The target is a chloramphenicol phosphotransferase-like protein from the *Colletotrichum graminicola* species complex.

Target sequence: MPFFIYINGFPGVGKLTVAKDVCKLIQGSRVFHNHLVIDPVAAMLDRGSEGYDELRAEFRRHALHVIATRPELEDTAFIFTDSRESSAQGSTGVKDYQRAAEVRGVPFISIILHCKLDENLRRLEGRNRGNESGRSTKLIDGKILRRVRENEEVFRCGGELELELDITDMKPSEAARVIVHHAYTMASKKREVPSPRRSQDLSVL

Starting nanobody, numbered sequentially along the chain: QVQLVESGGALVQPGGSLRLSCAASGFTVSRNYMRWYRQAPGKEREWVAGMLGKTGFISYEDSVKGRFTISRDDARNTVYLQMNSLKPEDTAVYYCNVQGRDSYWGQGTQVTVSS

The two are predicted to dock like this:
Amino acid sequence: MPFFIYINGFPGVGKLTVAKDVCKLIQGSRVFHNHLVIDPVAAMLDRGSEGYDELRAEFRRHALHVIATRPELEDTAFIFTDSRESSAQGSTGVKDYQRAAEVRGVPFISIILHCKLDENLRRLEGRNRGNESGRSTKLIDGKILRRVRENEEVFRCGGELELELDITDMKPSEAARVIVHHAYTMASKKREVPSPRRSQDLSVL
Amino acid sequence: QVQLVESGGALVQPGGSLRLSCAASGFTVSRNYMRWYRQAPGKEREWVAGMLGKTGFISYEDSVKGRFTISRDDARNTVYLQMNSLKPEDTAVYYCNVQGRDSYWGQGTQVTVSS
Repeated sequence: MPFFIYINGFPGVGKLTVAKDVCKLIQGSRVFHNHLVIDPVAAMLDRGSEGYDELRAEFRRHALHVIATRPELEDTAFIFTDSRESSAQGSTGVKDYQRAAEVRGVPFISIILHCKLDENLRRLEGRNRGNESGRSTKLIDGKILRRVRENEEVFRCGGELELELDITDMKPSEAARVIVHHAYTMASKKREVPSPRRSQDLSVL
Repeated sequence: QVQLVESGGALVQPGGSLRLSCAASGFTVSRNYMRWYRQAPGKEREWVAGMLGKTGFISYEDSVKGRFTISRDDARNTVYLQMNSLKPEDTAVYYCNVQGRDSYWGQGTQVTVSS
């Protein structure tokens, strides 16, 4: 049975690397990372200009509509990556992905990846150097990341379908195996159990 | 506050057995990803076994498969590592670890396998 996996965390923690390893373990699955939406918009409008955020949301919603409704995708597990903070704007973005899962009628498996600040900075720096080839619209200064991590929290969906992992000293393949096992297990339980309020637990550690 | 306390390390002869315990407080072991790591002198820490109780996930490093068993006692909020057929190369300090929003380590327990 297909499901959607939504991998959230601060920029540079290694979400895409883990998503690709998850994809290797789920036959027929596809990775749909956030930059597939951001980059077309950034090619048309400068960040911070009027209408940028709205156009970005419209592109995201159009892509998610295709993912949620095309018949040829009904058996495809999608693996999303994103960086969403705990705010009204951040939560609105996550809700678009949740709505797509609801429309498709599949479980929404929320994964939050953490790593220690120093390692996050090292991973972010490596990603930025390896990926810029033309006009750069995404420069994330280490000072900016530190401030964001000090003042914001990653958005949490909560409940039993959500799993948090600190991947500072965890290989991407270990993280992927845990995530895939969690996703299959929770998808089975969701189908068999009515949607009760989820219990509090230390998974939010 | 989160605490992990390992115990059960000892000196044993090759082929012997030990059971390590990791008593946890401040969180529930069955709902968190629990790991055992080890560090031999002069080497980096290496992963040994992992368990996520709420899903039944269990995994082992290849060199310990069939000899080591990770388990838990939910009533005592404790994770165990049963180590059988011990070899000199299993000599290390063994650490318990919990994963979540952050990761926490115990102080370790020494296992020495020698004749």

Everything said here about structure, and about which variant binds better, comes from computed models; none of it was measured.

After serine in place of Arg31, in CDR1, and isoleucine in place of Gly100, in CDR3, the binder was predicted to bind far more loosely than the template, which here means the best design so far. In the template, Arg31 formed salt bridges with the target's Glu160 and Asp201, while Gly100 paired backbone to backbone with the target's Asp166. The mutant gave no trustworthy placement, so its new contacts can't be read. Isoleucine may simply have been too bulky where glycine had sat, but the two substitutions came together and can't be separated.

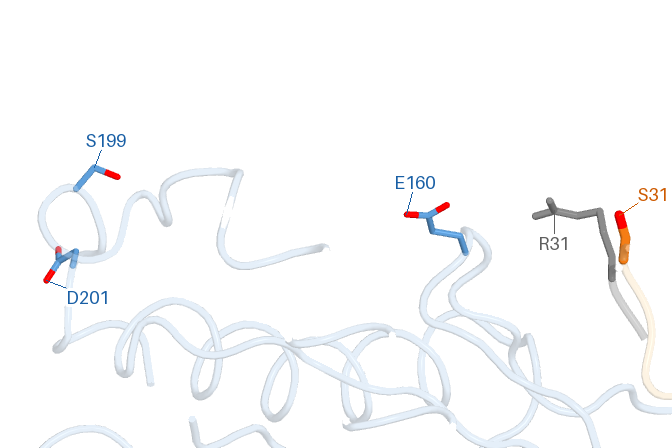
Serine in place of the binder's Arg31, with the new side chain in orange, the old one in gray, and the target's Glu160, Ser199 and Asp201 in blue. These views use one predicted model apiece and draw its polar contacts as dashes; the discussion ignores those that don't recur across predictions.

Next came glutamate in place of Arg35, in CDR1, and isoleucine in place of Leu52, in CDR2. Predicted binding of the target deteriorated badly. Arg35 had held a salt bridge with the target's Glu174, whereas Leu52 made only marginal contact with the target's Leu163 and Val178. The model was not confident about where the mutant sat. A likely reason is charge: glutamate at 35 would put a negative group near a negative target residue. Leucine to isoleucine is a much milder change, though its share remains unknown.

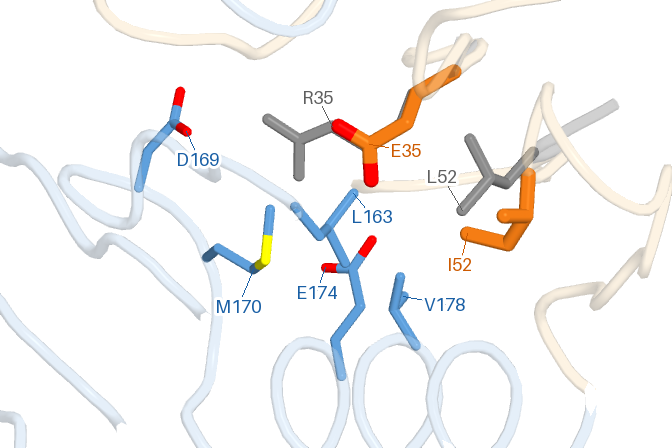
Glutamate in place of Arg35 and isoleucine in place of Leu52, laid onto the earlier design's pose, with the target's Leu163, Asp169, Met170, Glu174 and Val178.

The third mutant stayed in CDR2, with methionine in place of Phe57 and phenylalanine in place of Ser59. We flagged it as probably much looser than the running best. Phe57 had lain against the target's Arg177, Val178 and His181, and Ser59 just grazed Arg177. No reliable pose came back for the pair. Methionine is greasy but has no aromatic ring, which may matter beside an arginine and a histidine. Phenylalanine at 59 also offered nothing to pair with Arg177's charge.

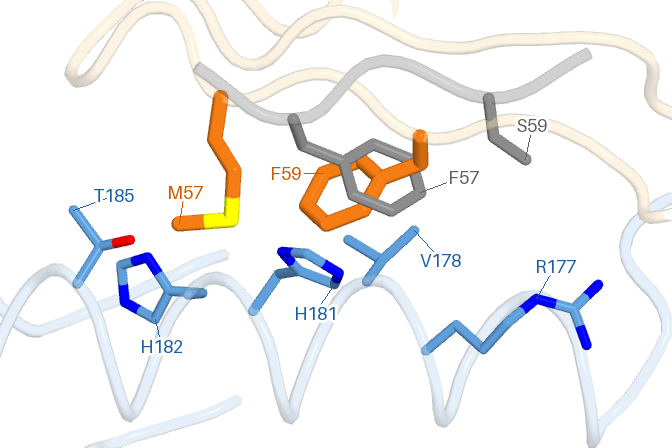
Methionine in place of Phe57 and phenylalanine in place of Ser59, with the target's Arg177, Val178, His181, His182 and Thr185.

Then aspartate was introduced twice, in place of Thr28 in CDR1 and in place of Ser59 in CDR2. With both in, the predicted interaction strengthened, and this mutant became the template. Asp59 formed a salt bridge with the target's Arg177, where serine had made only slight contact. Asp28 paired backbone to backbone with the target's Ser203 and packed against it; Thr28 had made no steady contact. Elsewhere, the side chain of Lys54 gained a hydrogen bond to the backbone of the target's Glu162. The new opposite-charge pair at 59 is a plausible source of the gain, but not an isolated one.

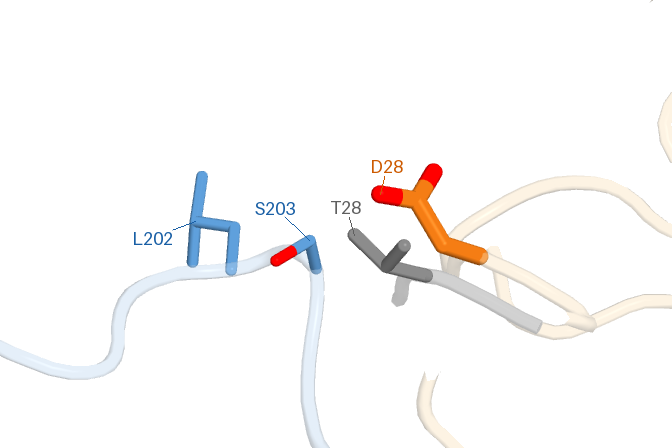
Aspartate in place of the binder's Thr28, near the target's Leu202 and Ser203.

Against that new template, the variant with methionine in place of Phe27 and arginine in place of Tyr33, both in CDR1, lost heavily on predicted affinity. Phe27 had rested on the target's Leu205. Tyr33 had packed against the target's Leu165, Met170, Glu174 and Val178, with a hydrogen bond to Glu174. The mutant's pose was too uncertain to interpret. Arginine could in principle have suited Glu174, but its charge probably sat poorly among the apolar neighbors.

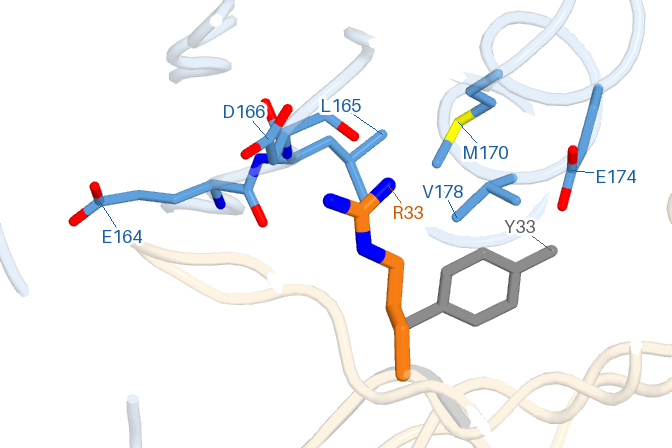
Arginine in place of Tyr33, laid onto the earlier design's pose, with the target's Glu164, Leu165, Asp166, Met170, Glu174 and Val178.

After alanine in place of Gly53 and tyrosine in place of Lys54, neighbors in CDR2, the binder was expected to bind more tightly, and the mutant was carried forward as the template. Lys54's side chain had hydrogen-bonded to the backbone of the target's Glu160 and Glu162 and lain along Met186. Tyr54 gave up the two glutamates, kept Met186, and added packing and a hydrogen bond to the target's His182. An aromatic ring that can also hydrogen-bond seems well matched to that histidine. Residue 53 had no steady contact before or after, and its effect wasn't tested alone.

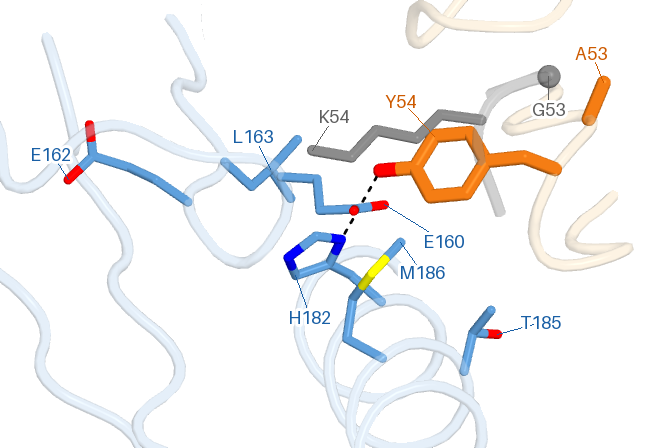
Tyrosine in place of Lys54 and alanine in place of Gly53, with the target's Glu160, Glu162, Leu163, His182, Thr185 and Met186.

Isoleucine in place of Leu52 returned, this time with proline in place of Val98 at the start of CDR3. The model had binding of the target deteriorating sharply. Leu52 had only light contact with the target's Val178 and His182, and Val98 packed against the target's Leu205. Neither new residue could be placed with confidence. Proline stiffens the backbone, which may have disturbed the CDR3 loop, but isoleucine was present too, so the blame can't be assigned.

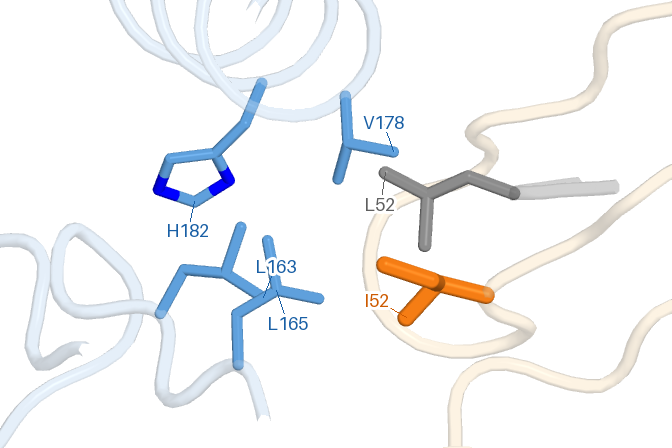
Isoleucine in place of Leu52, with the target's Leu163, Leu165, Val178 and His182.

Another mutant carried aspartate in place of Tyr33, in CDR1, and lysine in place of Gln99, in CDR3. It was flagged as probably far looser than the running best. Tyr33 still had its hydrogen bond to the target's Glu174 and its packing against Met170 and Val178. Gln99 used its side chain to hydrogen-bond to the backbone of the target's Asp166, and packed against Asp166 and Met170. The mutant's own contacts were unresolved. Aspartate would have brought negative charge toward Glu174, a probable source of repulsion; lysine's part is unclear.

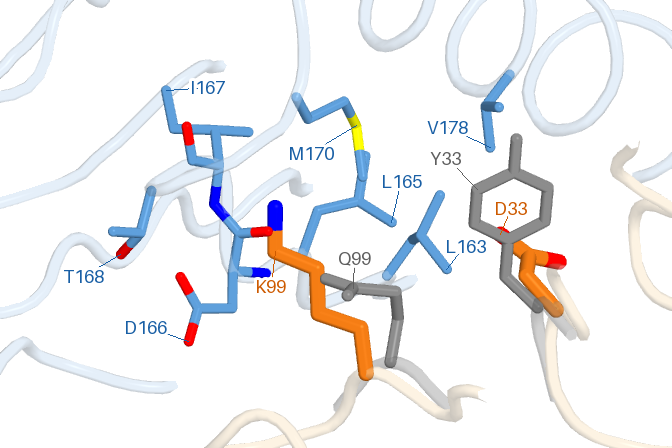
Lysine in place of Gln99 and aspartate in place of Tyr33, laid onto the earlier design's pose, with the target's Leu163, Leu165, Asp166, Ile167, Thr168, Met170 and Val178.

Position 33 was then given a larger aromatic, tryptophan in place of Tyr33, alongside tyrosine in place of Leu52. Once both were introduced, the interaction weakened greatly in the prediction. The template's Tyr33 was making the same contacts as before, and Leu52 still only brushed the target's Val178 and His182. The model settled on no dependable arrangement for the mutant. Both substitutions added bulk, so crowding is a reasonable guess, but no more than that.

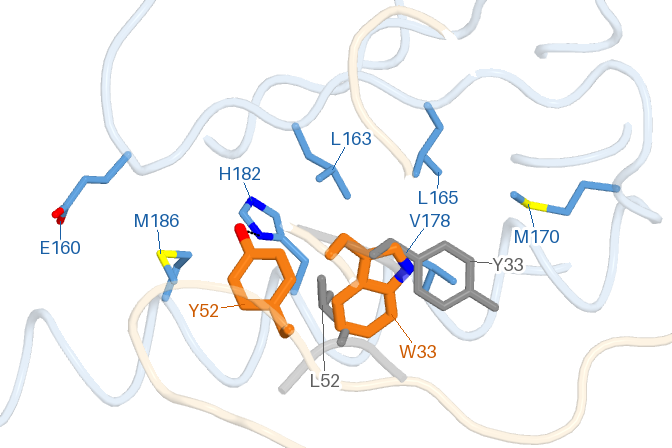
Tryptophan in place of Tyr33 and tyrosine in place of Leu52, with the target's Glu160, Leu163, Leu165, Met170, Val178, His182 and Met186.

Against the running best, the variant with phenylalanine in place of both Arg31 and Leu52 lost by a wide margin on predicted affinity. This time the contacts were readable. Arg31 had bridged to the target's Asp201, hydrogen-bonded to Ser203 and packed against Val204; Phe31 held nothing steadily. Phe52 did pack against the target's Leu163, so one greasy contact was gained. Meanwhile Val2 and Phe27 left the target's Leu205, and Asp28 lost its backbone pairing with Ser203. The contacts don't show which change mattered most.

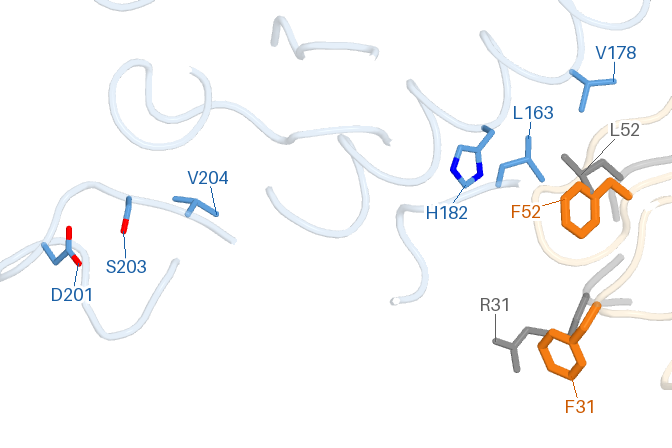
Phenylalanine in place of Arg31 and of Leu52, with the target's Leu163, Val178, His182, Asp201, Ser203 and Val204.

After histidine in place of Asp28 and glutamine in place of Phe57, the binder was predicted to bind much more loosely. Asp28 had been paired with the target's Ser203 through the backbone. Phe57 still covered the target's Arg177, Val178 and His181. No confident model emerged for the mutant. Glutamine is polar and lacks a ring, so it probably made a poor substitute for phenylalanine, although histidine at 28 may have contributed.

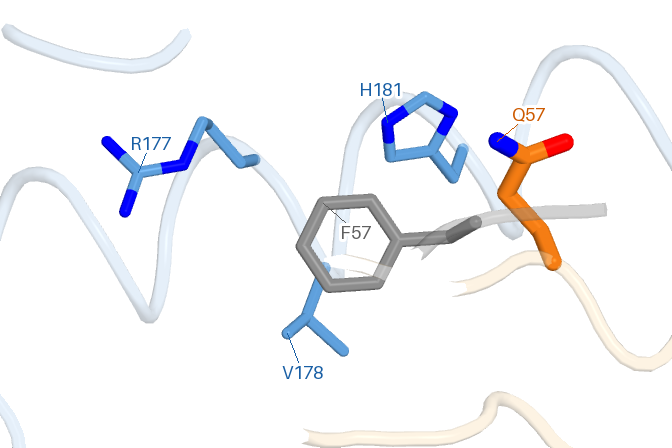
Glutamine in place of Phe57, with the target's Arg177, Val178 and His181.

In CDR3, asparagine replaced Arg101 and tyrosine replaced Ser103. Computed binding of the target deteriorated severely. Arg101 had formed a salt bridge with the target's Glu164, despite lying close to the like-charged Arg156. Asn101 kept only faint contact with that area. Tyr103 packed against the target's Lys116 and Asp166, but the backbone hydrogen bond that Ser103 had made to Asp166 was gone. Losing the charge opposite Glu164 probably hurt, though the pair was tested only together.

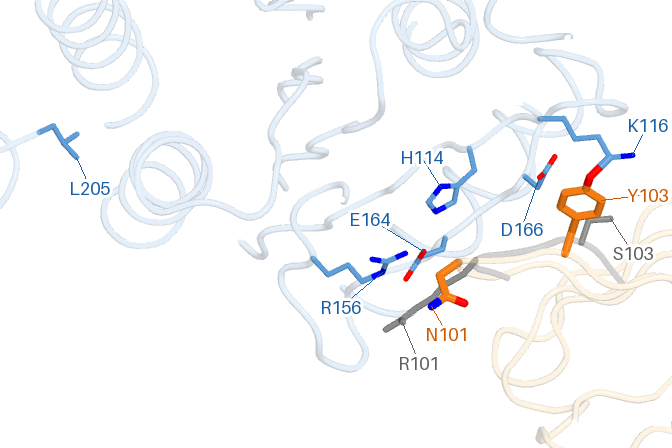
Asparagine in place of Arg101 and tyrosine in place of Ser103, with the target's His114, Lys116, Arg156, Glu164, Asp166 and Leu205.

The following mutant had asparagine in place of Arg31 and arginine in place of Asn32, in effect swapping two neighbors in CDR1. We flagged it as probably tighter than the running best, and it became the template. The contacts alone would not have suggested this. Arg31's links to the target's Asp201, Ser203 and Val204 disappeared, as did Asn32's side-chain hydrogen bonds to the backbone of Ser203 and Leu205. Val2, Phe27 and Asp28 also let go of the target. In return, Tyr37 packed against the target's Asp169 and Gln99 against Leu165. Those are modest additions, and the improvement remains largely unexplained.

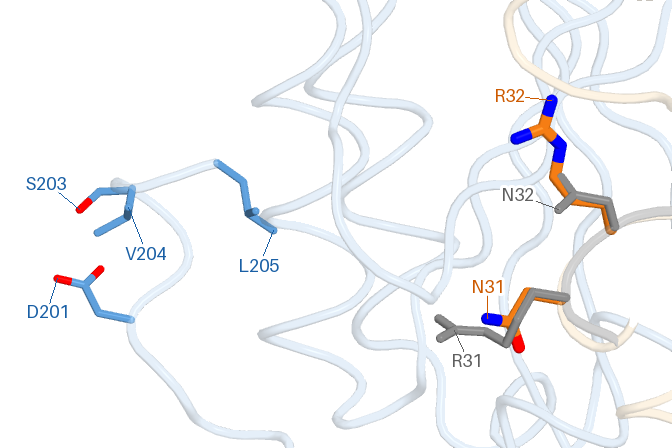
Asparagine in place of Arg31 and arginine in place of Asn32, with the target's Asp201, Ser203, Val204 and Leu205.

Phenylalanine in place of Tyr33 came with valine in place of Thr55. Once they were introduced, the predicted interaction weakened greatly. Phe33 kept its packing against the target's Leu165, Met170 and Val178, but lost the hydrogen bond to Glu174. Trp47 lost its own hydrogen bond to Glu174 as well. Val55 kept the target's His181 and Thr185, and even added Met186 and a backbone hydrogen bond to His181. The likelier weakness is therefore the missing hydroxyl at 33, which left Glu174 with fewer polar partners.

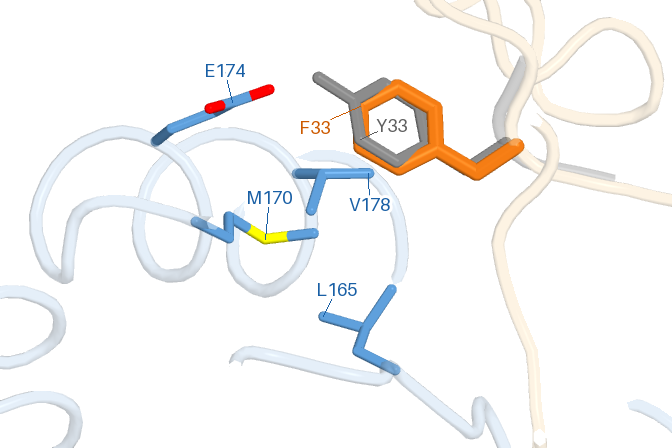
Phenylalanine in place of Tyr33, with the target's Leu165, Met170, Glu174 and Val178.

Against the running best, the variant with tyrosine in place of Arg35 and alanine in place of Asp59 lost decisively on predicted affinity. Arg35 had bridged to the target's Glu174, hydrogen-bonded to the backbone of Asp169 and packed against Met170. Asp59 had bridged to the target's Arg177. The mutant's pose was unreliable, but neither replacement carries a charge, so both salt bridges would have been forfeited. Which loss counted for more can't be told.

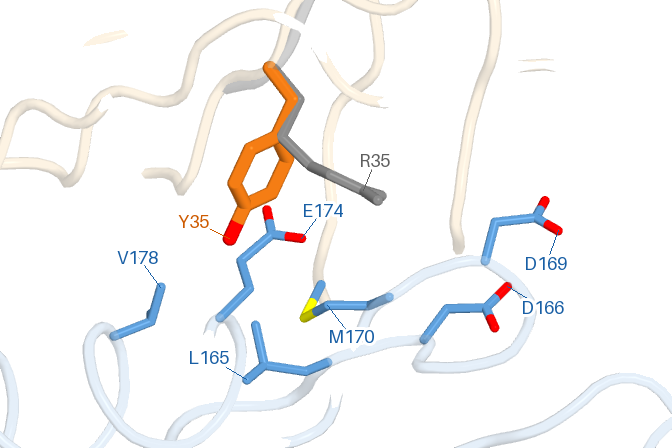
Tyrosine in place of Arg35, laid onto the earlier design's pose, with the target's Leu165, Asp166, Asp169, Met170, Glu174 and Val178.

The best design overall was therefore the mutant that swapped residues 31 and 32, built on the earlier changes at 28, 59, 53 and 54. It was predicted to be far better than the starting nanobody.

Final design: QVQLVESGGALVQPGGSLRLSCAASGFDVSNRYMRWYRQAPGKEREWVAGMLAYTGFIDYEDSVKGRFTISRDDARNTVYLQMNSLKPEDTAVYYCNVQGRDSYWGQGTQVTVSS

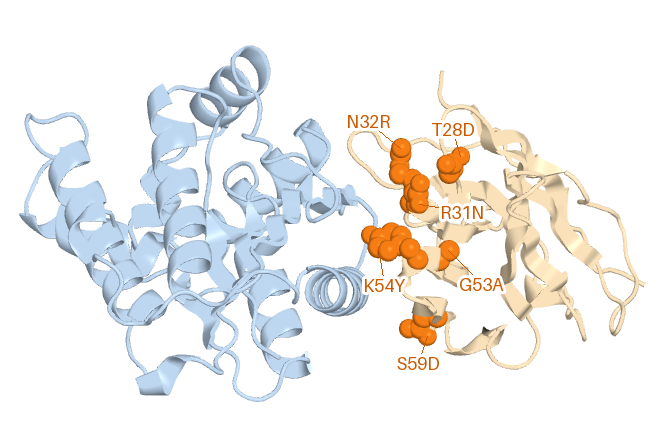
The whole final complex, with the target in pale blue, the binder in pale orange, and the side chains that differ from the start as orange spheres.

So what does this target want from a binder? The predictions favor a center built around the target's Glu174. Tyrosine at 33 offers both a ring for the apolar neighbors and a hydrogen bond for the glutamate; arginine, aspartate, tryptophan and phenylalanine all did worse there, each alongside a second change. Arginine at 35 supplies the opposite charge, and neither glutamate nor tyrosine replaced it successfully.

Along the target's helix, phenylalanine at 57 looks worth keeping over methionine or glutamine. Aspartate at 59 suits Arg177, and tyrosine at 54 suits His182 and Met186. In CDR3, arginine at 101 answers Glu164, while Gln99 and Gly100 are best left alone, on the thinner evidence of one paired test each. Leu52 touched little, yet every mutant that replaced it fared badly, so enlarging or reshaping it seems risky.

The edge near the target's Asp201 to Leu205 looks more forgiving. The final design gave up most of its contacts there and was still predicted to improve, so a salt bridge in that region is not a dependable guide. What the predictions advise against is negative charge facing Glu174, loss of the ring at 57, and loss of the charges that pair with Glu174, Glu164 and Arg177. Because the substitutions always came in pairs, each of these lessons is a strong hint rather than an isolated effect.